# Editing a minibinder against a Shigella leucine-rich repeat protein

The target is a Shigella leucine-rich repeat domain-containing protein: MLPINNNFSLSQNSFYNTISGTYADYFSAWDKWEKQALPGEERDEAVSRLKECLINNSDELRLDRLNLSSLPDNLPAQITLLNVSYNQLTNLP

Starting binder: QLARRYGLPLLVLSEDGIYAFAPRQAEVLEVEEDEVRYRLNASPEDRRRIREGVLRVILSDDDEEIGYTVRAVPDGDTVTVTPRRRRFRRRRQ

Structure prediction before any mutation:
């Protein structure tokens, strides 16, 4: 196993989980991310939108207005537009 | 300046997913007014999975869509990621 960053990386483990490619693998990873939600984060709604995006093969993913402090490690590969406005990702220390 | 000012995760496009990284997981190479260039350490296998492309990331969509586009290019034994700040016009409907 190659060394990786403490938090998040392009490690082979992360890509392998995505490459295994079944909806169950994606849904499992997103459900784990959901359980780590901080108070006020609407990660349950975010996961619903992630699942819909993957199932429908959407080119647009909207995760706006959900008070998110982070994104999950992976997003559906087919999107060309990601809206994350009105979250806590960009503007707060 | 963009990463420091906005605290954005870095997004990398690959054939099997779109992956988000915090700026501190990357080596800063160059900081410009509207662009930050990072180097992410990546294995040869991860580098081969990375695709060039444009992902539009919207950070605010009140009066004008403000955000960035992301380009990631393999660069020797690393990957150079260049998020460029953009003003997007709203799509007409």
């Amino acid at each position: 196993m190659l060394p990786i960053n403490n938090n998040f990386s392009l490690s082979q483990n992360s890509f392998y989980n995505t490459i295994s490619g079944t909806y169950a693998d994606y849904f499992s990873a997103w459900d784990k991310w959901e359980k780590q939600a901080l108070p006020g984060e609407e990660r349950d709604e975010a996961v619903s939108r992630l699942k819909e995006c993957l199932i429908n093969n959407s080119d647009e993913l909207r995760l706006d207005r959900l008070n998110l402090s982070s994104l999950p490690d992976n997003l559906p590969a087919q999107i060309t537009l990601l809206n994350v406005s009105y979250n806590q990702l960009t503007n707060l220390p | 300046q963009l990463a420091r000012r906005y605290g954005l995760p870095l997004l990398v496009l690959s054939e099997d997913g779109i992956y988000a990284f915090a700026p501190r997981q990357a080596e800063v190479l160059e900081v410009e007014e509207d662009e930050v260039r990072y180097r992410l350490n990546a294995s040869p296998e991860d580098r081969r999975r990375i695709r060039e492309g444009v992902l539009r990331v919207i950070l605010s969509d009140d009066d004008e869509e403000i955000g960035y586009t992301v380009r990631a290019v393999p660069d020797g034994d690393t990957v150079t990621v260049t998020p460029r700040r953009r003003r997007f016009r709203r799509r007409r409907q």

Every structure and binding effect here is a computational prediction, not a measurement.

## The binder's contact strands

The first variant is A20→E/D46→S/I58→W. Binder A20 grazes target L71, P72 and D73, D46 makes no lasting contact, and I58 pairs its backbone with the target's L82–S85 stretch. The target is predicted to find this a far looser partner than the starting design, our first reference. No reliable pose emerges, perhaps because glutamate puts charge beside L71 or tryptophan crowds the paired strands.

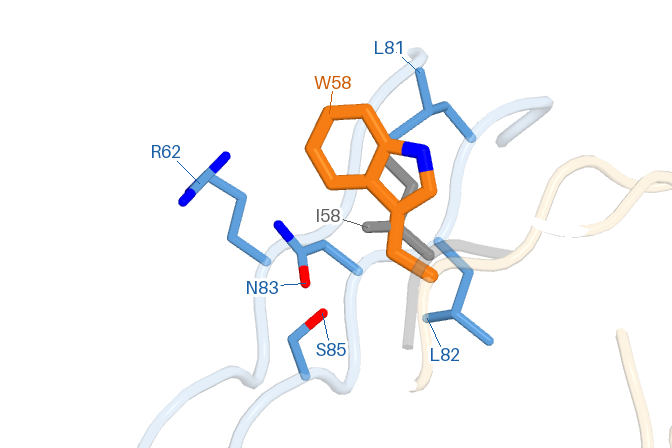
I58→W near target L81, L82, N83 and S85, with the old side chain gray, the new one orange and target residues blue. In every panel, a dashed line is a polar contact in that particular model; the text follows the consensus of the predictions, so the two can differ.

In I18→T/R49→Y/L59→F, binder I18 starts against target L75 and I79, R49 has no steady partner, and L59 skims V84–Y86. This variant should bind much less tightly than the reference. Its placement is uncertain; threonine may offer those greasy residues too little.

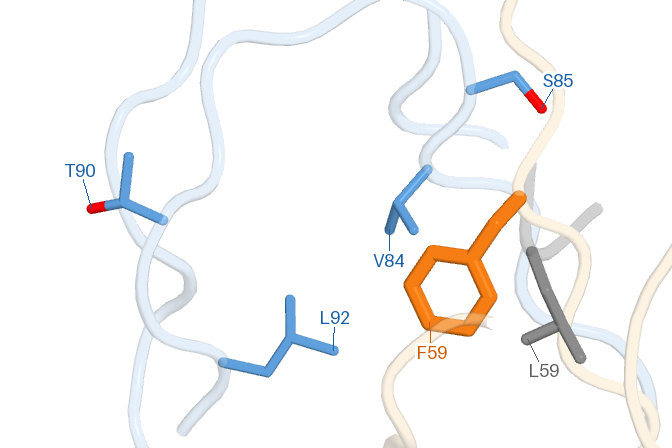
L59→F near target V84, S85, T90 and L92.

Next is L10→V/L11→F/A20→V. Binder L10 has no regular contact, L11 brushes target L71 and L82, and A20 grazes L71–D73. Predicted association is favored over the reference, so all three edits carry forward. In a shifted pose, F11 packs against L71 and L82, while V20 meets L71, D73 and L75 and forms a backbone hydrogen bond with D73. The larger nonpolar groups probably cover this leucine patch better.

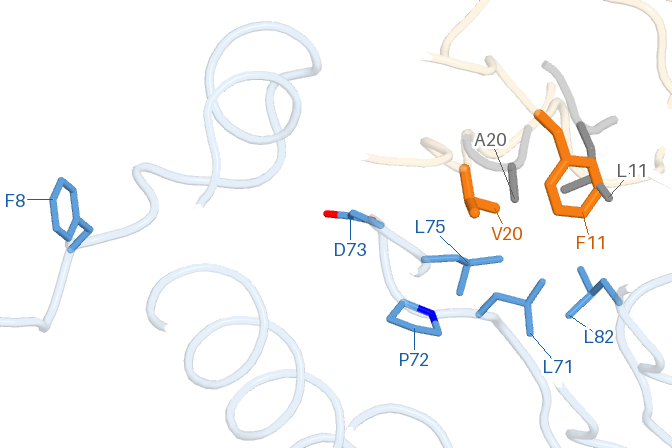
A20→V/L11→F among target L71, D73, L75 and L82.

## Peripheral positions and loops

R5→L/F21→Y/R49→K/T78→S edits positions without steady target contacts, apart from R49 brushing target I19. Judged against the reference, it confers improved predicted binding and becomes the new reference. None of the new residues holds onto the target, so contacts don't explain the gain.

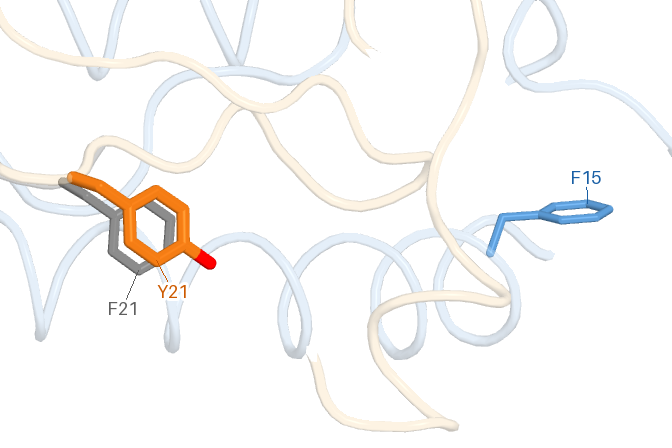
F21→Y with target F15.

In L8→V/D16→E/V20→D, binder L8 rests on target T90, D16's backbone hydrogen-bonds to Y26, and V20 sits against D73 and L75. The prediction is much looser binding, with no dependable pose. Aspartate would plausibly be repelled by D73 and poorly solvated beside L75.

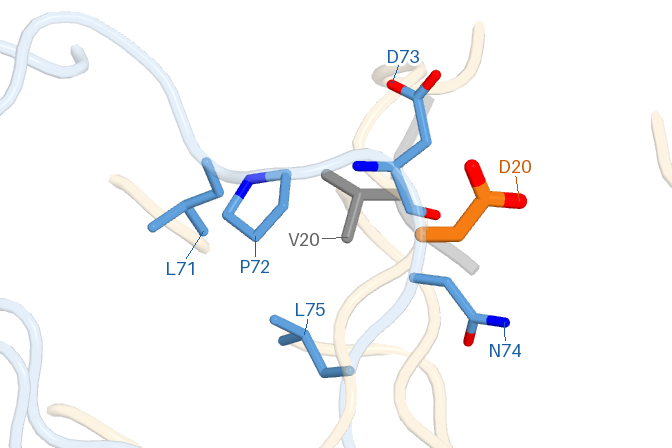
V20→D overlaid on the reference pose, near target L71, D73 and L75.

E15→Q/D16→E/R56→L changes a light touch on target A77, the bond to Y26, and R56, which lies against L81 and pairs its backbone with T80 and L82. The modelled complex seems far more loosely bound. No pose is trustworthy, and the cause is unclear, since all three could keep their backbone bonds.

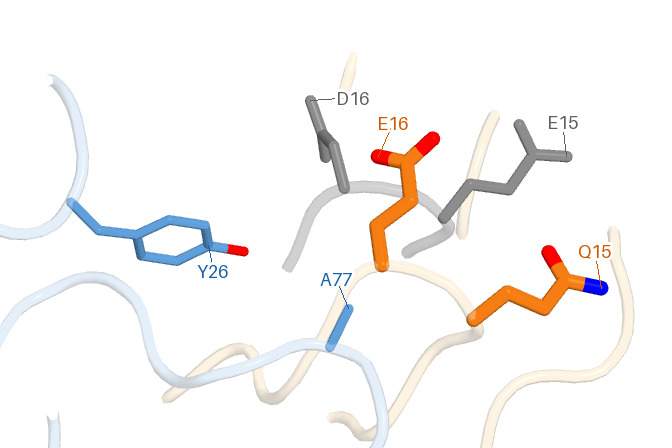
D16→E/E15→Q overlaid on the reference pose, with target Y26 and A77.

## The surface around target L75, I79 and L81

With A22→V/V54→I/L55→N, binder A22 and V54 start just within reach of target L92 and T80 respectively, while L55 covers I79–L81. The target is expected to find this a much looser partner. No convincing complex forms; asparagine probably suits I79 and L81 poorly.

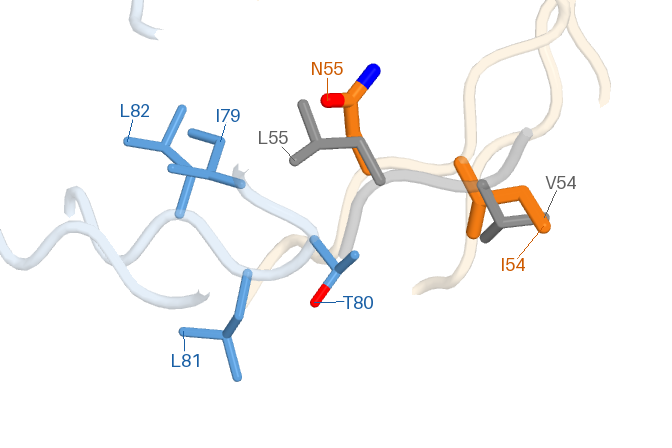
L55→N/V54→I overlaid on the reference pose, beside target I79–L82.

L8→I/I18→F/R51→V alters the binder's packing on target T90 and I79, and R51's hydrogen bond to the A77 backbone. The variant should bind far less tightly. The pose shifts: F18 spreads over L75, A77 and I79, and binder D61 gains a backbone bond to Y86, but I8 only skims T90 and V51 loses A77. The added contacts apparently don't repay the losses.

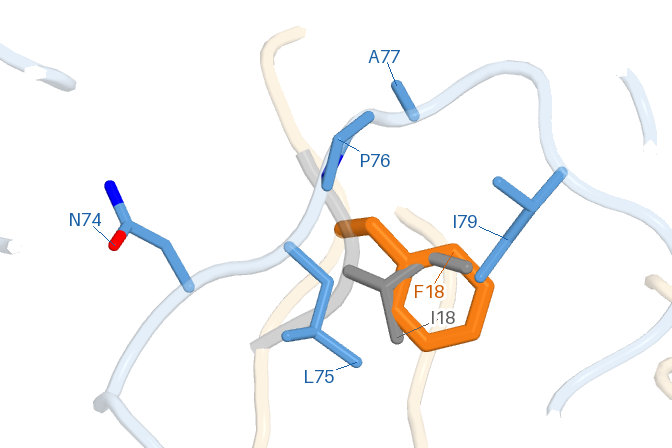
I18→F beside target L75, A77 and I79.

In I18→N/L55→F/V57→M, the original residues pack on target I79, I79–L81 and L82 respectively. Computed association is strongly disfavored relative to the reference, and the binder finds no clear position. Polarity at 18 or altered shape at 55 and 57 could spoil the fit.

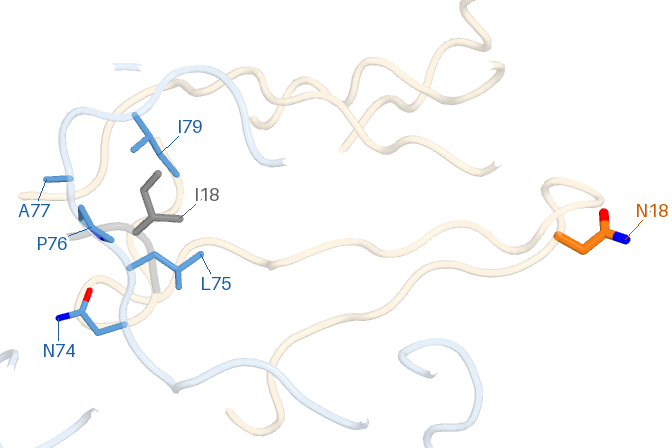
I18→N overlaid on the reference pose, near target L75 and I79.

E15→K/L55→I/R56→Q edits the binder's light contact with target A77 and both residues lying on L81. Against the reference, it confers diminished predicted binding. K15 and Q56 preserve their predecessors' contacts, but I55 keeps only I79 and T80. Leucine's shape may be what reaches L81.

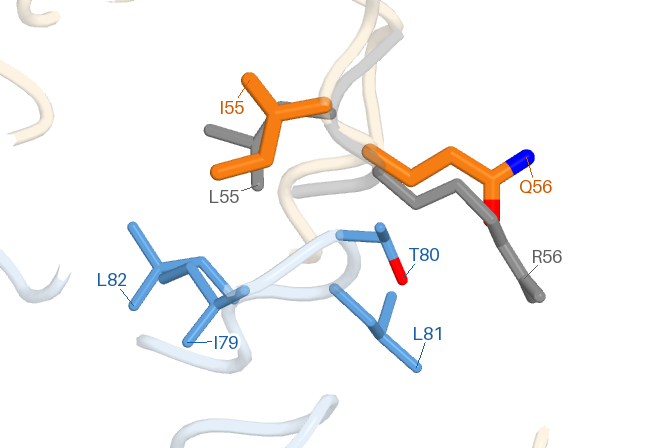
L55→I/R56→Q along target I79–L82.

## The edge near target Y86

I18→Q/R56→S/D61→A replaces binder residues packed on target I79, L81 and Y86 respectively. D61 also forms a salt bridge with target R65 while sitting near the like-charged D64. The forecast is much looser binding, without a credible pose. Losing nonpolar surface at 18 and 56 is a possible cause.

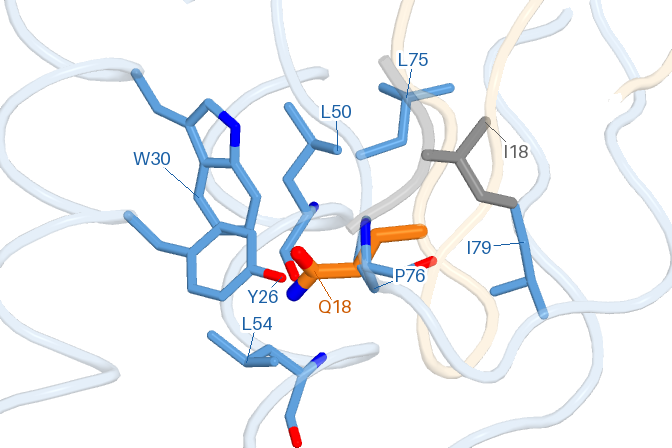
I18→Q overlaid on the reference pose, with target Y26, L75 and I79.

L59→A/D61→T/V79→I removes that same aspartate, along with L59, which skims target V84–Y86; binder V79 has no lasting contact. The modelled complex seems more tightly bound, and this becomes the reference. A59 and T61 make only glancing contacts, but binder P9 now packs on L71 and L89, and L55 reaches L82. Smaller side chains, or relief from D64's repulsion, may let the binder settle closer despite losing the salt bridge.

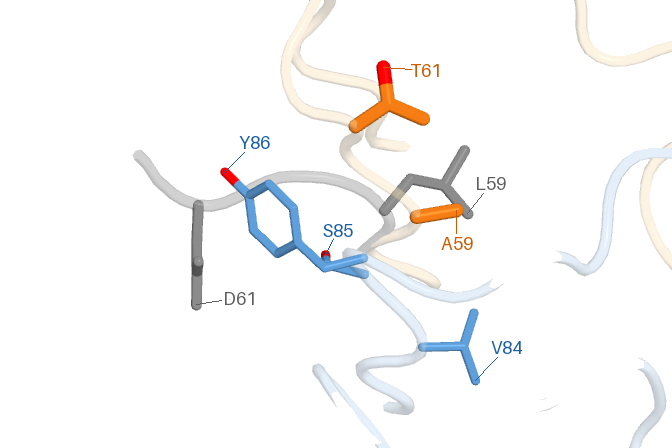
D61→T/L59→A near target V84–Y86, with the old binder overlaid on the new pose.

## The leucine patch and its flanking strands

In I18→D/V20→E/V54→R/I58→W, binder I18 and V20 share target L75, V54 grazes T80, and I58 rests on L81 and N83. The target is predicted to find this a far looser partner. The pose is unresolved, plausibly because two carboxylates face a largely nonpolar surface.

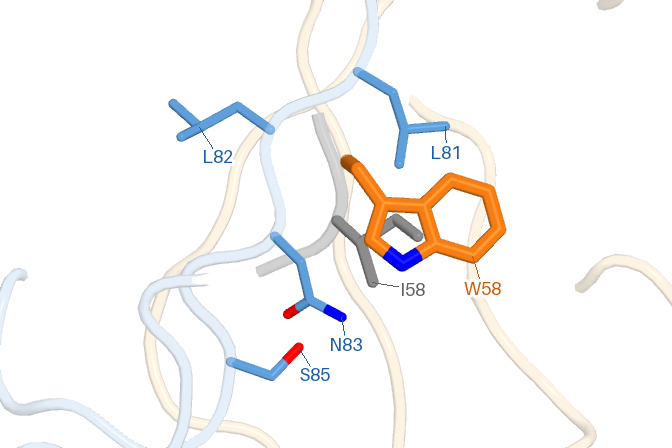
I58→W beside target L81, L82, N83 and S85.

F11→L/G53→R/S78→T reverts two earlier edits and replaces a glycine. Only F11 holds the target, at L71, L75 and L82. The variant should bind much less tightly, and it has no reliable pose. Leucine may underfill the patch, but the starting design docks with L11, so losing glycine's backbone freedom could matter too.

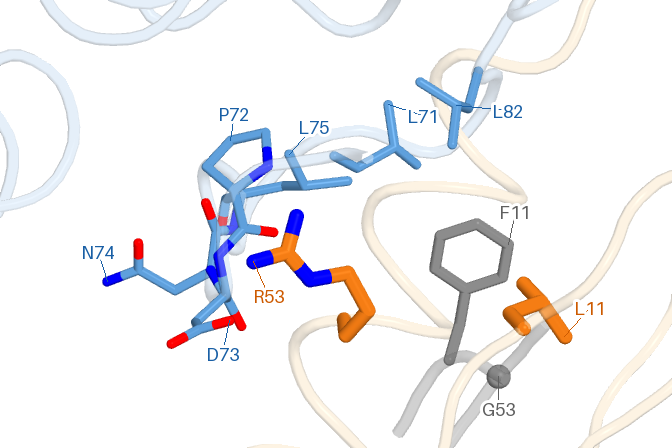
F11→L/G53→R overlaid on the reference pose, near target L71, L75 and L82.

For R4→V/L55→T/V57→Y, binder R4 starts without a steady partner, L55 spans target I79–L82, and V57 brushes L82 and V84. Predicted association is heavily disfavored, with no settled placement. Threonine may be too short and polar, or tyrosine too bulky.

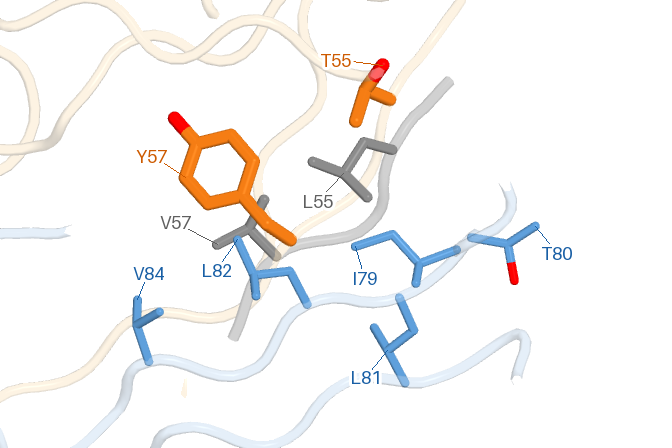
L55→T/V57→Y beside target I79–L82 and V84.

V20→P/R51→F/L55→F changes the binder residues engaging target D73, A77 and I79–L82. Judged against the reference, it confers greatly diminished predicted binding. No dependable pose remains. Proline lacks a backbone NH for strand pairing, and phenylalanine cannot replace R51's hydrogen bond, so either could contribute.

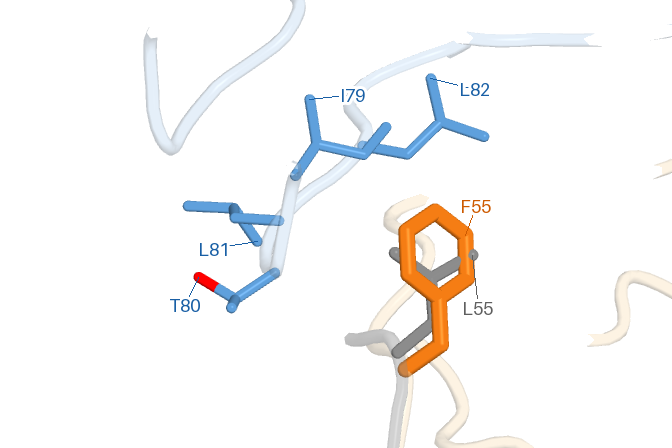
L55→F overlaid on the reference pose, against target I79–L82.

E15→N/I18→V/R56→K makes conservative changes to residues that meet target A77, L75/I79 and T80–L82 respectively. The prediction is far looser binding. The binder shifts: V18 disengages, K56 only grazes L81, N15 ends up by S85–N87, and P9 and F11 lose packing. Exact side-chain shape seems to matter for holding the strands in place.

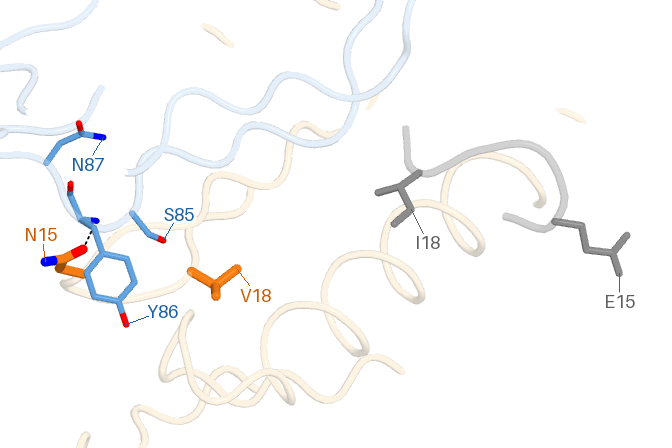
I18→V/E15→N with target S85–N87 and the old binder overlaid on the new pose.

I18→D/L55→F/R56→H replaces the binder residues covering target L75 and I79–L82. The computed complex seems much more loosely bound, and its geometry is uncertain. A buried charge at 18 and two rigid rings are all plausible obstacles.

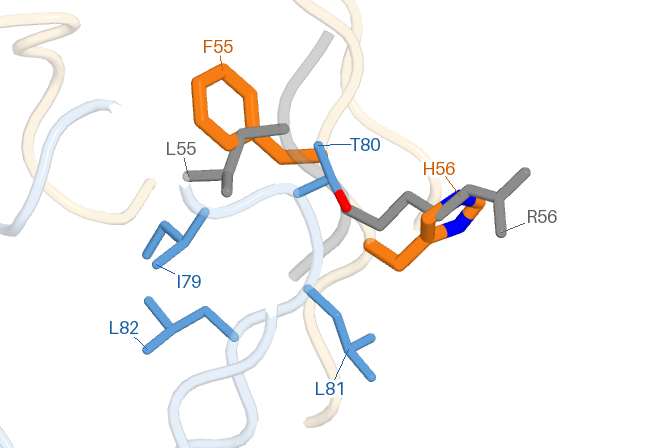
L55→F/R56→H along target I79–L82.

In D16→Y/V20→Y/I58→N, binder D16 bonds to target Y26, V20 covers L71–D73 and L75, and I58 packs on L81 and N83. The target is expected to find this a much looser partner. Y16 and N58 retain their backbone bonds, but Y20 merely brushes P72 and D73. N58 and R56 both lose L81, and P9 loses L71 and L89. Backbone pairing apparently needs well-fitted nonpolar packing alongside it.

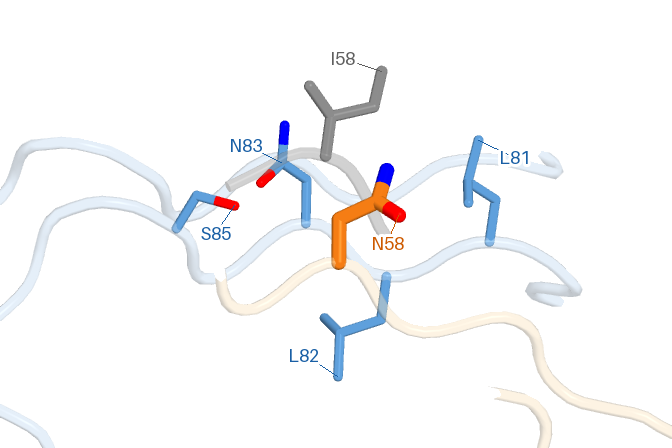
I58→N beside target L81, L82, N83 and S85.

## What the target wants

The best design combines L10→V/L11→F/A20→V, R5→L/F21→Y/R49→K/T78→S and L59→A/D61→T/V79→I. It has a confidently modelled interface and is predicted to bind far better than the start.

Final sequence: QLARLYGLPVFVLSEDGIYVYAPRQAEVLEVEEDEVRYRLNASPEDRRKIREGVLRVIASTDDEEIGYTVRAVPDGDSITVTPRRRRFRRRRQ

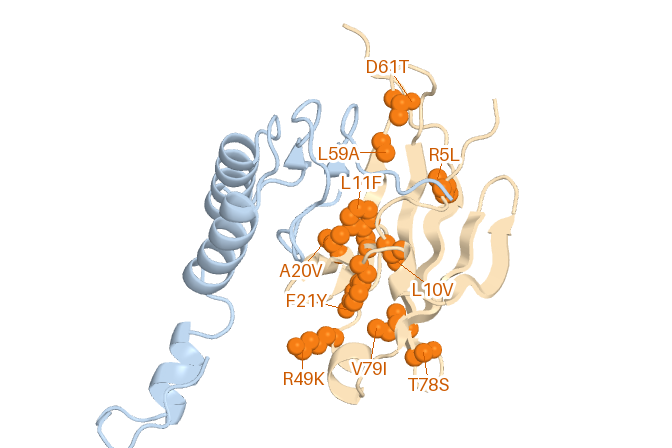
The final complex, with the target pale blue, the binder pale orange and side chains changed from the start as orange spheres.

Since edits always come in groups, preferences at single positions are inferences. The predictions favor two backbone-paired binder strands: I18 and V20 along target D73–L75, and R56 and I58 along T80–S85, extended by S60 to Y86.

They also favor closely fitted nonpolar side chains: phenylalanine at 11 for target L71, L75 and L82, isoleucine at 18 for L75 and I79, valine at 20 for L71 and L75, leucine at 55 for I79–L82, and isoleucine at 58 for L81. Binder P9 adds packing on L71 and L89. The favored design keeps arginine's long side chain at 56, R51's bond to A77 and D16's backbone bond to Y26, with small neutral residues at 59 and 61.

The predictions argue against charged or polar groups and bulky rings at 18, 20, 55 and 58, and against proline at 20. Even conservative swaps at 18, 55 and 56 appear only in variants predicted to bind less well.